# Interface variants of a minibinder against a TfoX N-terminal domain-containing protein

The binder covered a surface of strands, loops and a short stretch of helix on a TfoX N-terminal domain-containing protein from Pseudomonadota. This surface mixed aromatic and methionine side chains with polar and basic ones.

Target sequence: MLLGPVVPRGMFGGWGFFLDGTMIALVAGEALYLKTDATTRPRFEAAGSEAFVYRSRKGPVAMSYWRAPAGSEADPGAMLPWAELAVAAARRAATRKASRQQR

Starting 80-residue minibinder: MSESTRQMREDFLEKMKSDPDFLEKLRKAGVIDDSDVEFARKLVALVEAGKPVDEKKSDEFWDKLLGENGSEAYDILGQQ

This is the structural model for those sequences.
Amino acid sequence: MLLGPVVPRGMFGGWGFFLDGTMIALVAGEALYLKTDATTRPRFEAAGSEAFVYRSRKGPVAMSYWRAPAGSEADPGAMLPWAELAVAAARRAATRKASRQQR
Amino acid sequence: MSESTRQMREDFLEKMKSDPDFLEKLRKAGVIDDSDVEFARKLVALVEAGKPVDEKKSDEFWDKLLGENGSEAYDILGQQ
Repeated sequence: MLLGPVVPRGMFGGWGFFLDGTMIALVAGEALYLKTDATTRPRFEAAGSEAFVYRSRKGPVAMSYWRAPAGSEADPGAMLPWAELAVAAARRAATRKASRQQR
Repeated sequence: MSESTRQMREDFLEKMKSDPDFLEKLRKAGVIDDSDVEFARKLVALVEAGKPVDEKKSDEFWDKLLGENGSEAYDILGQQ
């Protein structure tokens, strides 16, 4: 199943990647981070990935974007399963926002 | 302050300046409340004027925005 058209957009300090207006990935520095949620995060953790982190005065806070696992960037076939997880997580997040706004 | 943290704050400050509806989008999504919107507008104005910022209140705002709601805030930052 193909992902559909992914649109890159420039941001200050990096790039965002969008499917149907929803961000599914971002680039910060030389690292690619994929959208995650509670459903998919264990897969990224098991693969040895790490989160994009905001460092507050109270300590580090993980964003829901996790680094593409080692080896996934070797070719499009290796990336596809991870990109599909990112799309699913992004769609779940968009559905939750739409539900809140309907009230 | 780390480089990634500074970059995150700068991304949001620029969006707050360039998109007059951005703070309201954050408020409607429940990421920040009315008082946060008021503080953020003052923060942008002070930064643009090169004037002193209350660093304790600034850090509290950023921790709320990025520390508590950062994933959703970033999703909104990327929307048109």

All structures and effects on binding were computed, and none was tested experimentally. Each variant was made from the best design so far, termed the parent, and its mutations were carried forward only where stated.

## The contact faces of helices 1 and 4

The variant with Y to F at position 74 and D to I at position 75 was a weaker predicted binder than the parent. Binder Y74 had rested against target M11, while D75 had formed salt bridges with target K35 and K97 and a hydrogen bond with Y65. Isoleucine cannot make these bonds, but no reliable pose emerged and neither mutation was isolated.

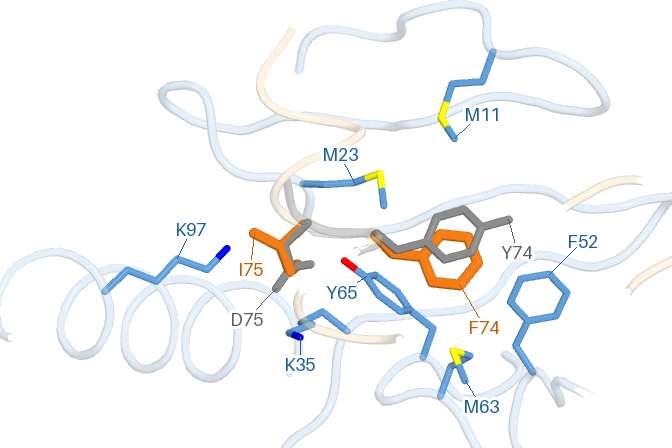
Mutations Y74F and D75I on the parent's pose near target M11, K35, Y65 and K97, with old side chains gray, new ones orange and target residues blue. Dashes in these pictures mark polar contacts in a single prediction; only those that persist from model to model count as bonds in the text.

The modeled outcome of S to Q at position 2 with E to G at position 72 was a loss. Binder S2 had grazed target R55, and E72 had contacted target K97 and paired with R100. Glycine may have destabilized helix 4, although the variant could not be placed with confidence.

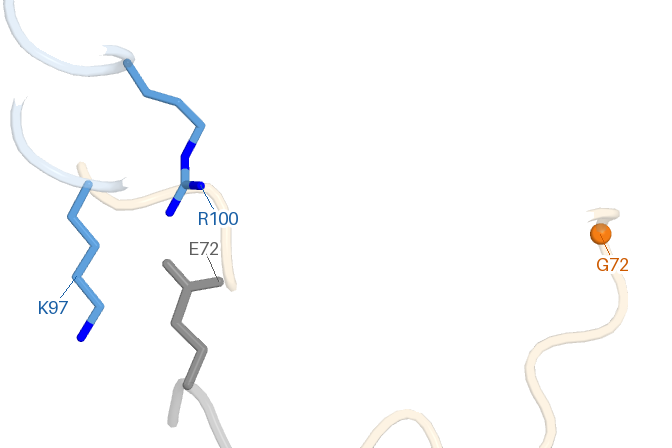
Mutation E72G on the parent's pose, beside target K97 and R100.

Q to F at position 7 with D to A at position 75 produced looser predicted binding. Binder Q7 had only brushed target F12, G13 and A28. The pose was uncertain, but this second loss involving binder D75 suggested that its polar bonds mattered.

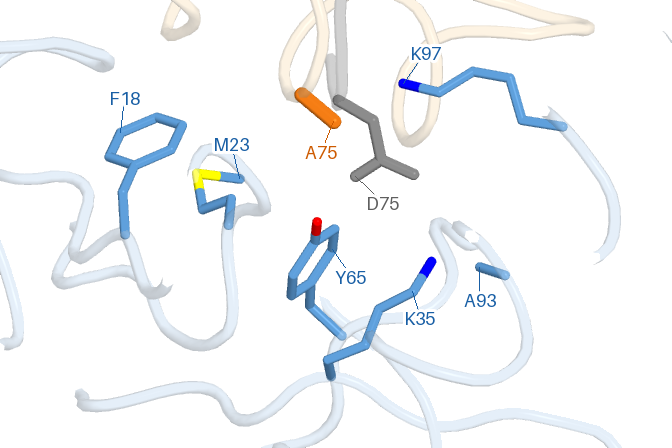
Mutation D75A near target K35, Y65 and K97.

The variant with S to K at position 2 and T to K at position 5 was computed to be affinity-lowering. Binder T5 had touched target Y54 and hydrogen-bonded to the R55 backbone. Added lysines near that arginine may have been repelled, though no dependable pose showed this.

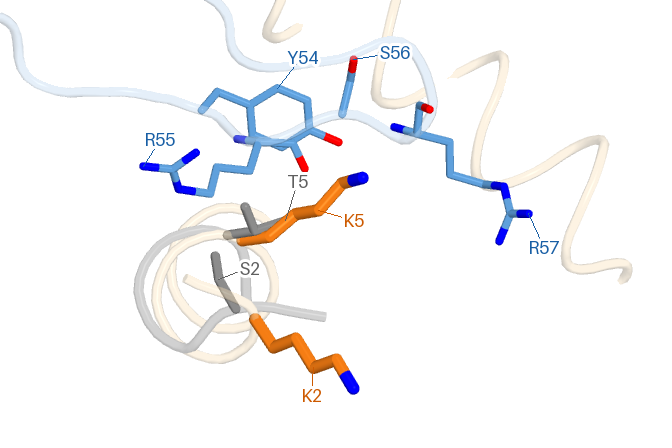
Mutations S2K and T5K on the parent's pose, near target Y54, R55 and R57.

With D to N at position 59 and Q to G at position 80, predicted binding worsened. Binder D59 had lain against target R57, and Q80 against target R9. Losing either the complementary charge or the terminal side chain could have contributed, but the new contacts were unresolved.

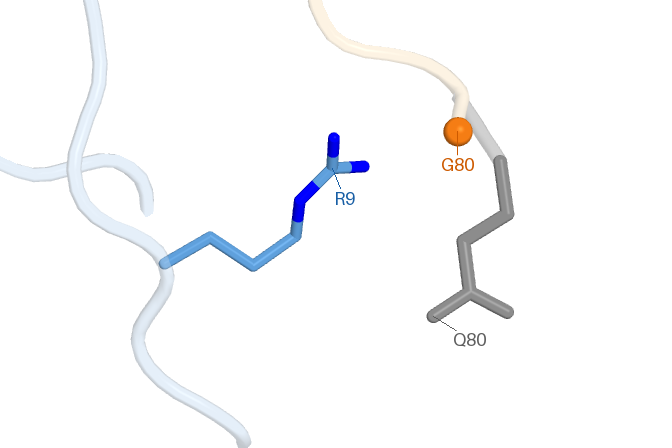
Mutation Q80G beside target R9.

The variant with M to L at position 8 was expected to bind more weakly. Binder M8 had packed against target F52, V53 and Y54. No reliable pose was obtained, and shorter, branched leucine may have followed this surface less well than flexible methionine.

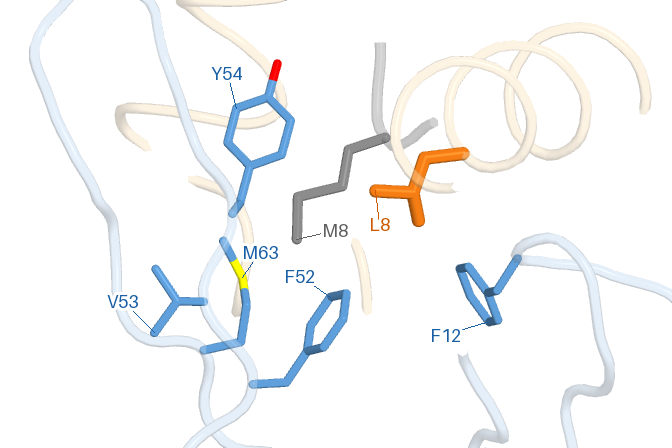
Mutation M8L among target F52, V53 and Y54.

The predicted outcome of S to Y at position 71 was essentially no change. Packing against target S64 replaced hydrogen bonds to its side chain and backbone. New contacts may have compensated: binder Q7 with target A28, binder M8 with target M63, and a backbone hydrogen bond between binder G78 and target M23.

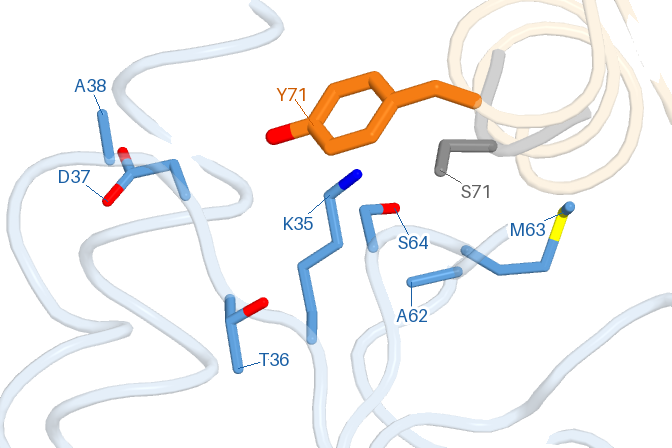
Mutation S71Y near target M63 and S64.

E to K at position 72 with L to M at position 77 produced roughly equivalent modeled binding. Binder K72 kept no steady contact, giving up target K97 and R100, and M77 only skimmed target M11, against which leucine had packed. The R100 salt bridge therefore appeared dispensable and was unlikely to explain the earlier glycine result alone.

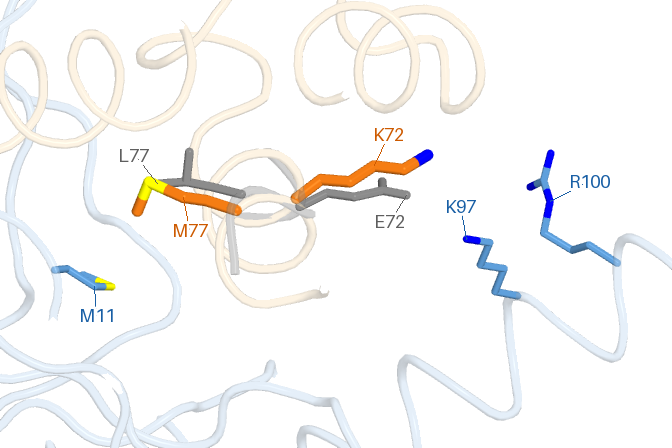
Mutations E72K and L77M with target M11, K97 and R100.

## The aromatic patch and its borders

The variant with T to I at position 5 and Q to K at position 7 was predicted to be affinity-enhancing and became the parent. Binder I5 traded the hydrogen bond to the target R55 backbone for packing on F52 as well as Y54, and K7 settled against target F12 and G13. The pose shifted, bringing binder S4 onto target F52, and binder M8 and F12 onto target F12. Better coverage of these rings plausibly outweighed the lost links from binder M8, S71 and D75 to target Y54, the S64 backbone and K35, respectively.

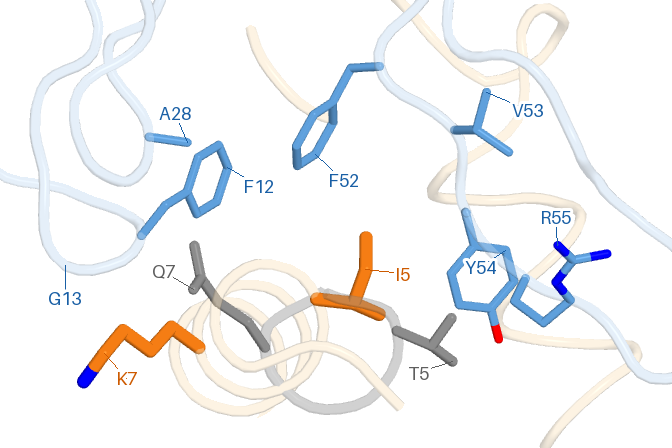
Mutations T5I and Q7K with target F12, G13, F52 and Y54.

With K to Y at position 7 and K to W at position 56, predicted binding worsened sharply. Binder K7 had covered target F12 and G13, whereas K56 had scarcely reached target R57. Bulky rings may have fitted poorly where flexible chains had lain, but the pose was undetermined.

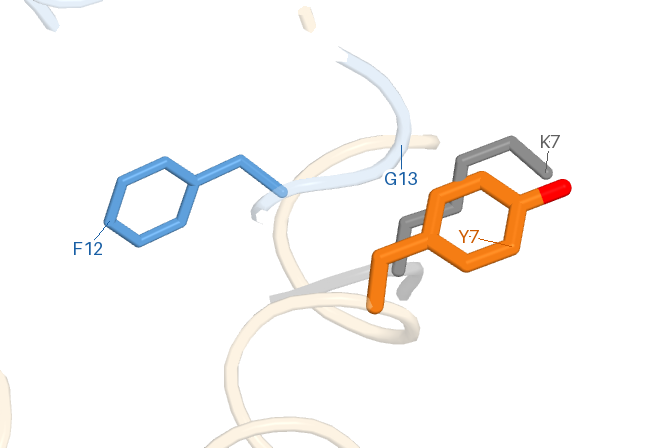
Mutation K7Y beside target F12 and G13.

The variant with S to I at position 4 and G to D at position 78 was a far weaker predicted binder. Binder S4 had contacted target F52, and the G78 backbone had hydrogen-bonded to target R9. A side chain at position 78 might have disturbed that approach, although without a trustworthy pose either mutation could have been responsible.

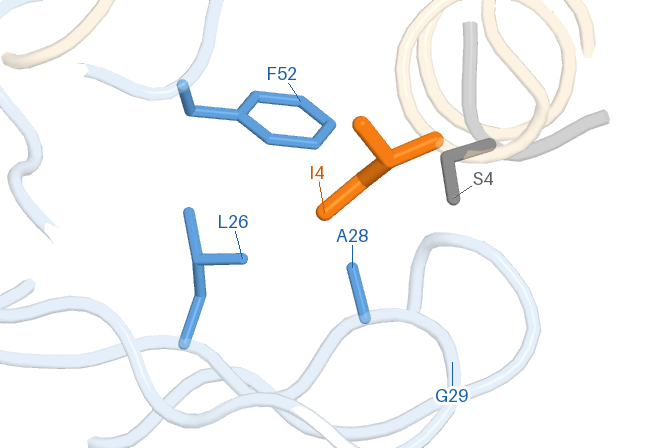
Mutation S4I on the parent's pose, near target A28, G29 and F52.

The computed outcome of D to Y at position 59 with L to W at position 66 was a large loss. Binder D59 had formed a salt bridge with target R57, and L66 had leaned on target Y54. Lost charge pairing and crowding were both plausible, but no convincing pose distinguished them.

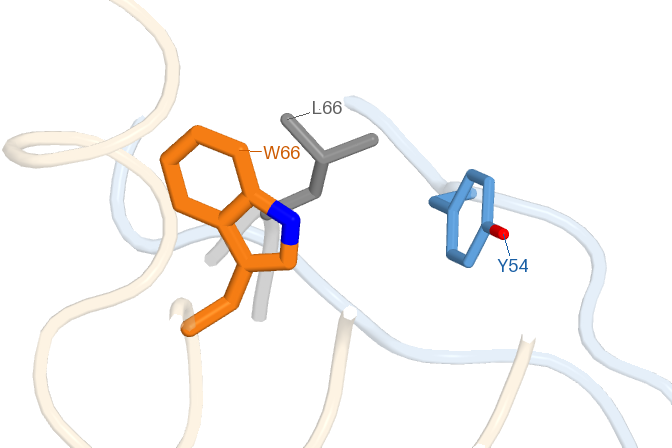
Mutation L66W on the parent's pose, beside target Y54.

Y to F at position 74, alone this time, produced tighter predicted binding and was carried forward. In the shifted pose, both rings packed among target F12, M23, M63 and Y65, so the contacts did not explain the gain. Removing the hydroxyl may have lowered the cost of burial in this largely nonpolar site.

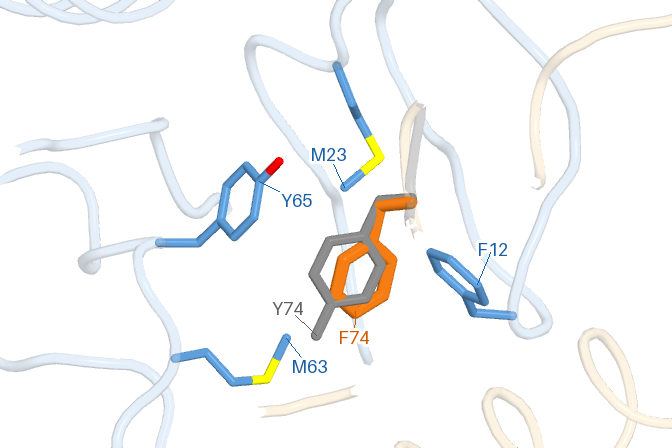
Mutation Y74F among target F12, M23, M63 and Y65.

The variant with L to F at position 66 was modeled as affinity-lowering. Both side chains contacted target Y54, leaving the cause unclear. Together with the tryptophan variant, the result suggested that leucine fitted here better than an aromatic ring.

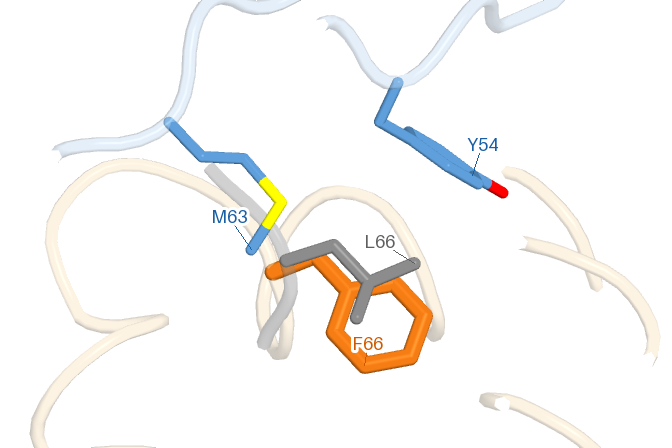
Mutation L66F near target Y54 and M63.

With G to F at position 67, predicted binding worsened greatly. Glycine had lightly touched target Y54, V61 and A62, whereas phenylalanine packed against Y54 and V61. The added contact brought no benefit, perhaps because helix 4 needed to pass close to the target here.

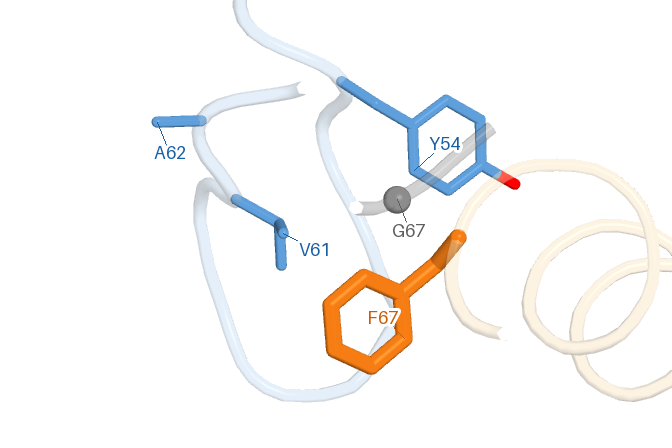
Mutation G67F with target Y54, V61 and A62.

## The start of helix 1 and the polar contacts of helix 4

The variant with S to I at position 4 and S to D at position 71 was a stronger predicted binder and became the parent. Binder I4 reached target A28 and G29 in addition to F52. Binder D71 replaced serine's hydrogen bond to target K35 with a salt bridge and also hydrogen-bonded to S64. Elsewhere, binder D63 gained packing on target Y54, while binder K56 approached the like-charged target R57. Neither mutation could be credited alone, but the tolerance of I4 here implicated binder D78 in the earlier loss.

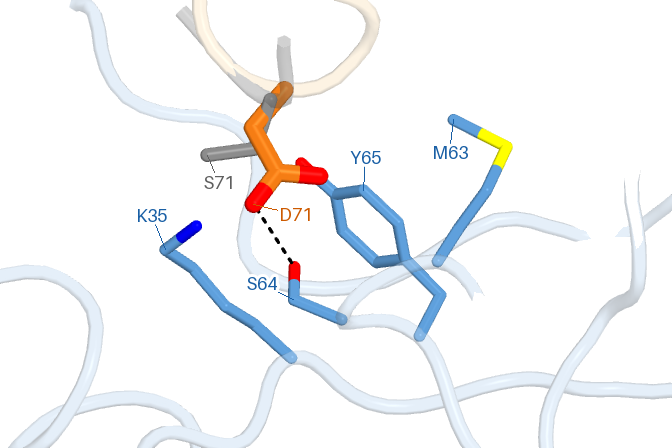
Mutation S71D near target K35 and S64.

The predicted outcome of E to Q at position 60 with D to L at position 75 was a large loss. Binder Q60 gave up the salt bridge to target R57. Binder L75 touched target T22 and K97 but lacked aspartate's hydrogen bond to the M23 backbone. Binder D71 also lost its pairing with target K35, so the cost probably reflected several broken polar links.

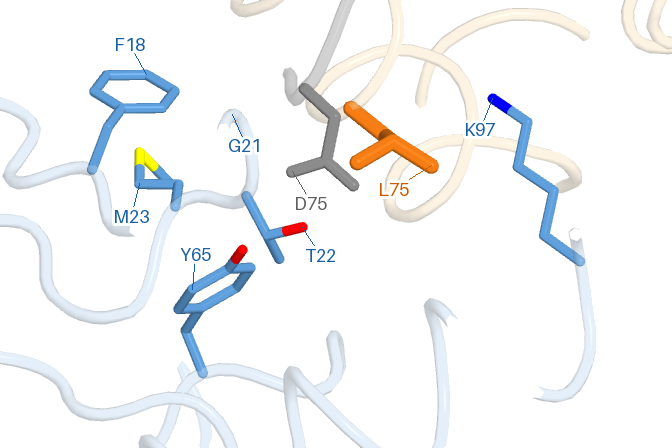
Mutation D75L near target T22, M23 and K97.

I to L at position 4 with D to L at position 71 produced much looser modeled binding. Binder L4 retained target A28 and F52 but lost G29. Binder L71 lay against target S64 and Y65 without the bonds to K35 and S64, suggesting that nonpolar contact was a poor substitute, though the two effects were not separated.

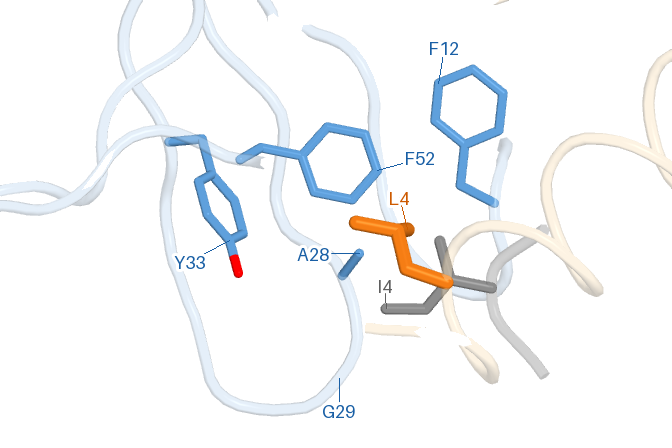
Mutation I4L with target A28, G29 and F52.

The variant with D to V at position 59 and L to Q at position 66 was predicted to be strongly affinity-lowering. The new residues still touched target R57 and Y54, respectively, but valine offered no opposite charge and glutamine was a more polar partner for the ring. Binder R9 gained a hydrogen bond to target Y54, while binder F12 left target F12 and binder D71 lost its salt bridge to target K35, which may have added to the penalty.

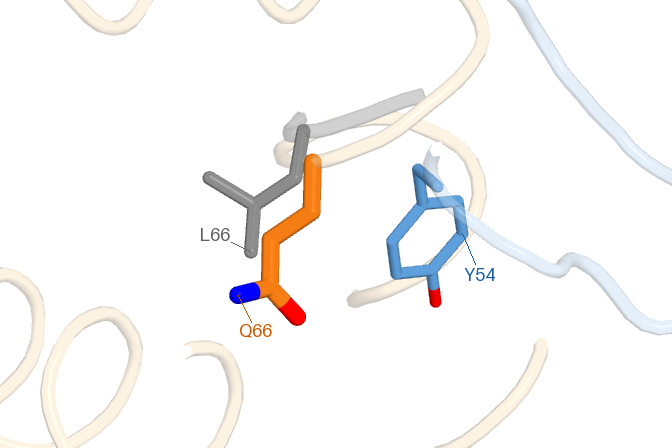
Mutation L66Q beside target Y54.

## The interface as a whole

The best design carried I4, I5, K7, D71 and F74. It was predicted to bind far better than the starting design, and its interface was modeled with confidence.

Final sequence: MSEIIRKMREDFLEKMKSDPDFLEKLRKAGVIDDSDVEFARKLVALVEAGKPVDEKKSDEFWDKLLGENGDEAFDILGQQ

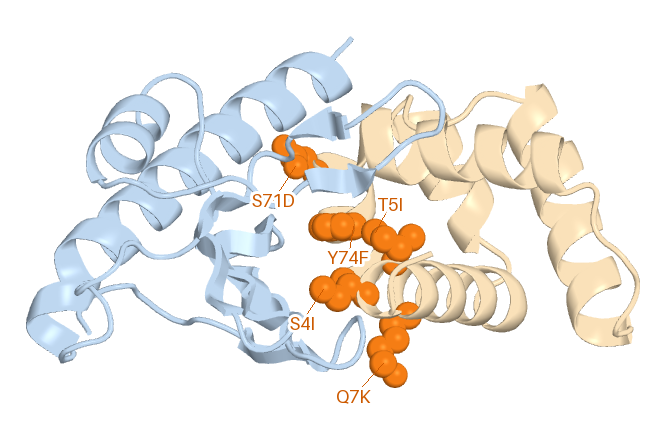
The final complex, with the target pale blue, the binder pale orange and side chains that differ from the start as orange spheres.

The predictions favored nonpolar coverage of the target's aromatic residues. On binder helix 1, this meant isoleucines at positions 4 and 5 against target F52, lysine at 7 along target F12 and G13, and methionine at 8 between the two rings. On helix 4, it meant leucine at 66 against target Y54, glycine at 67, and phenylalanine at 74 among target F12, M23, M63 and Y65.

Around this core, largely on the evidence of paired mutations, the predictions favored acidic binder residues at 59 and 60 near target R57, at 71 facing target K35, and at 75 facing the target M23 backbone, with glycine retained at 78. They disfavored leucine at binder position 8, aromatic bulk at 66 or 67 and possibly 7, and hydrophobic replacements for the aspartates at 59, 71 and 75.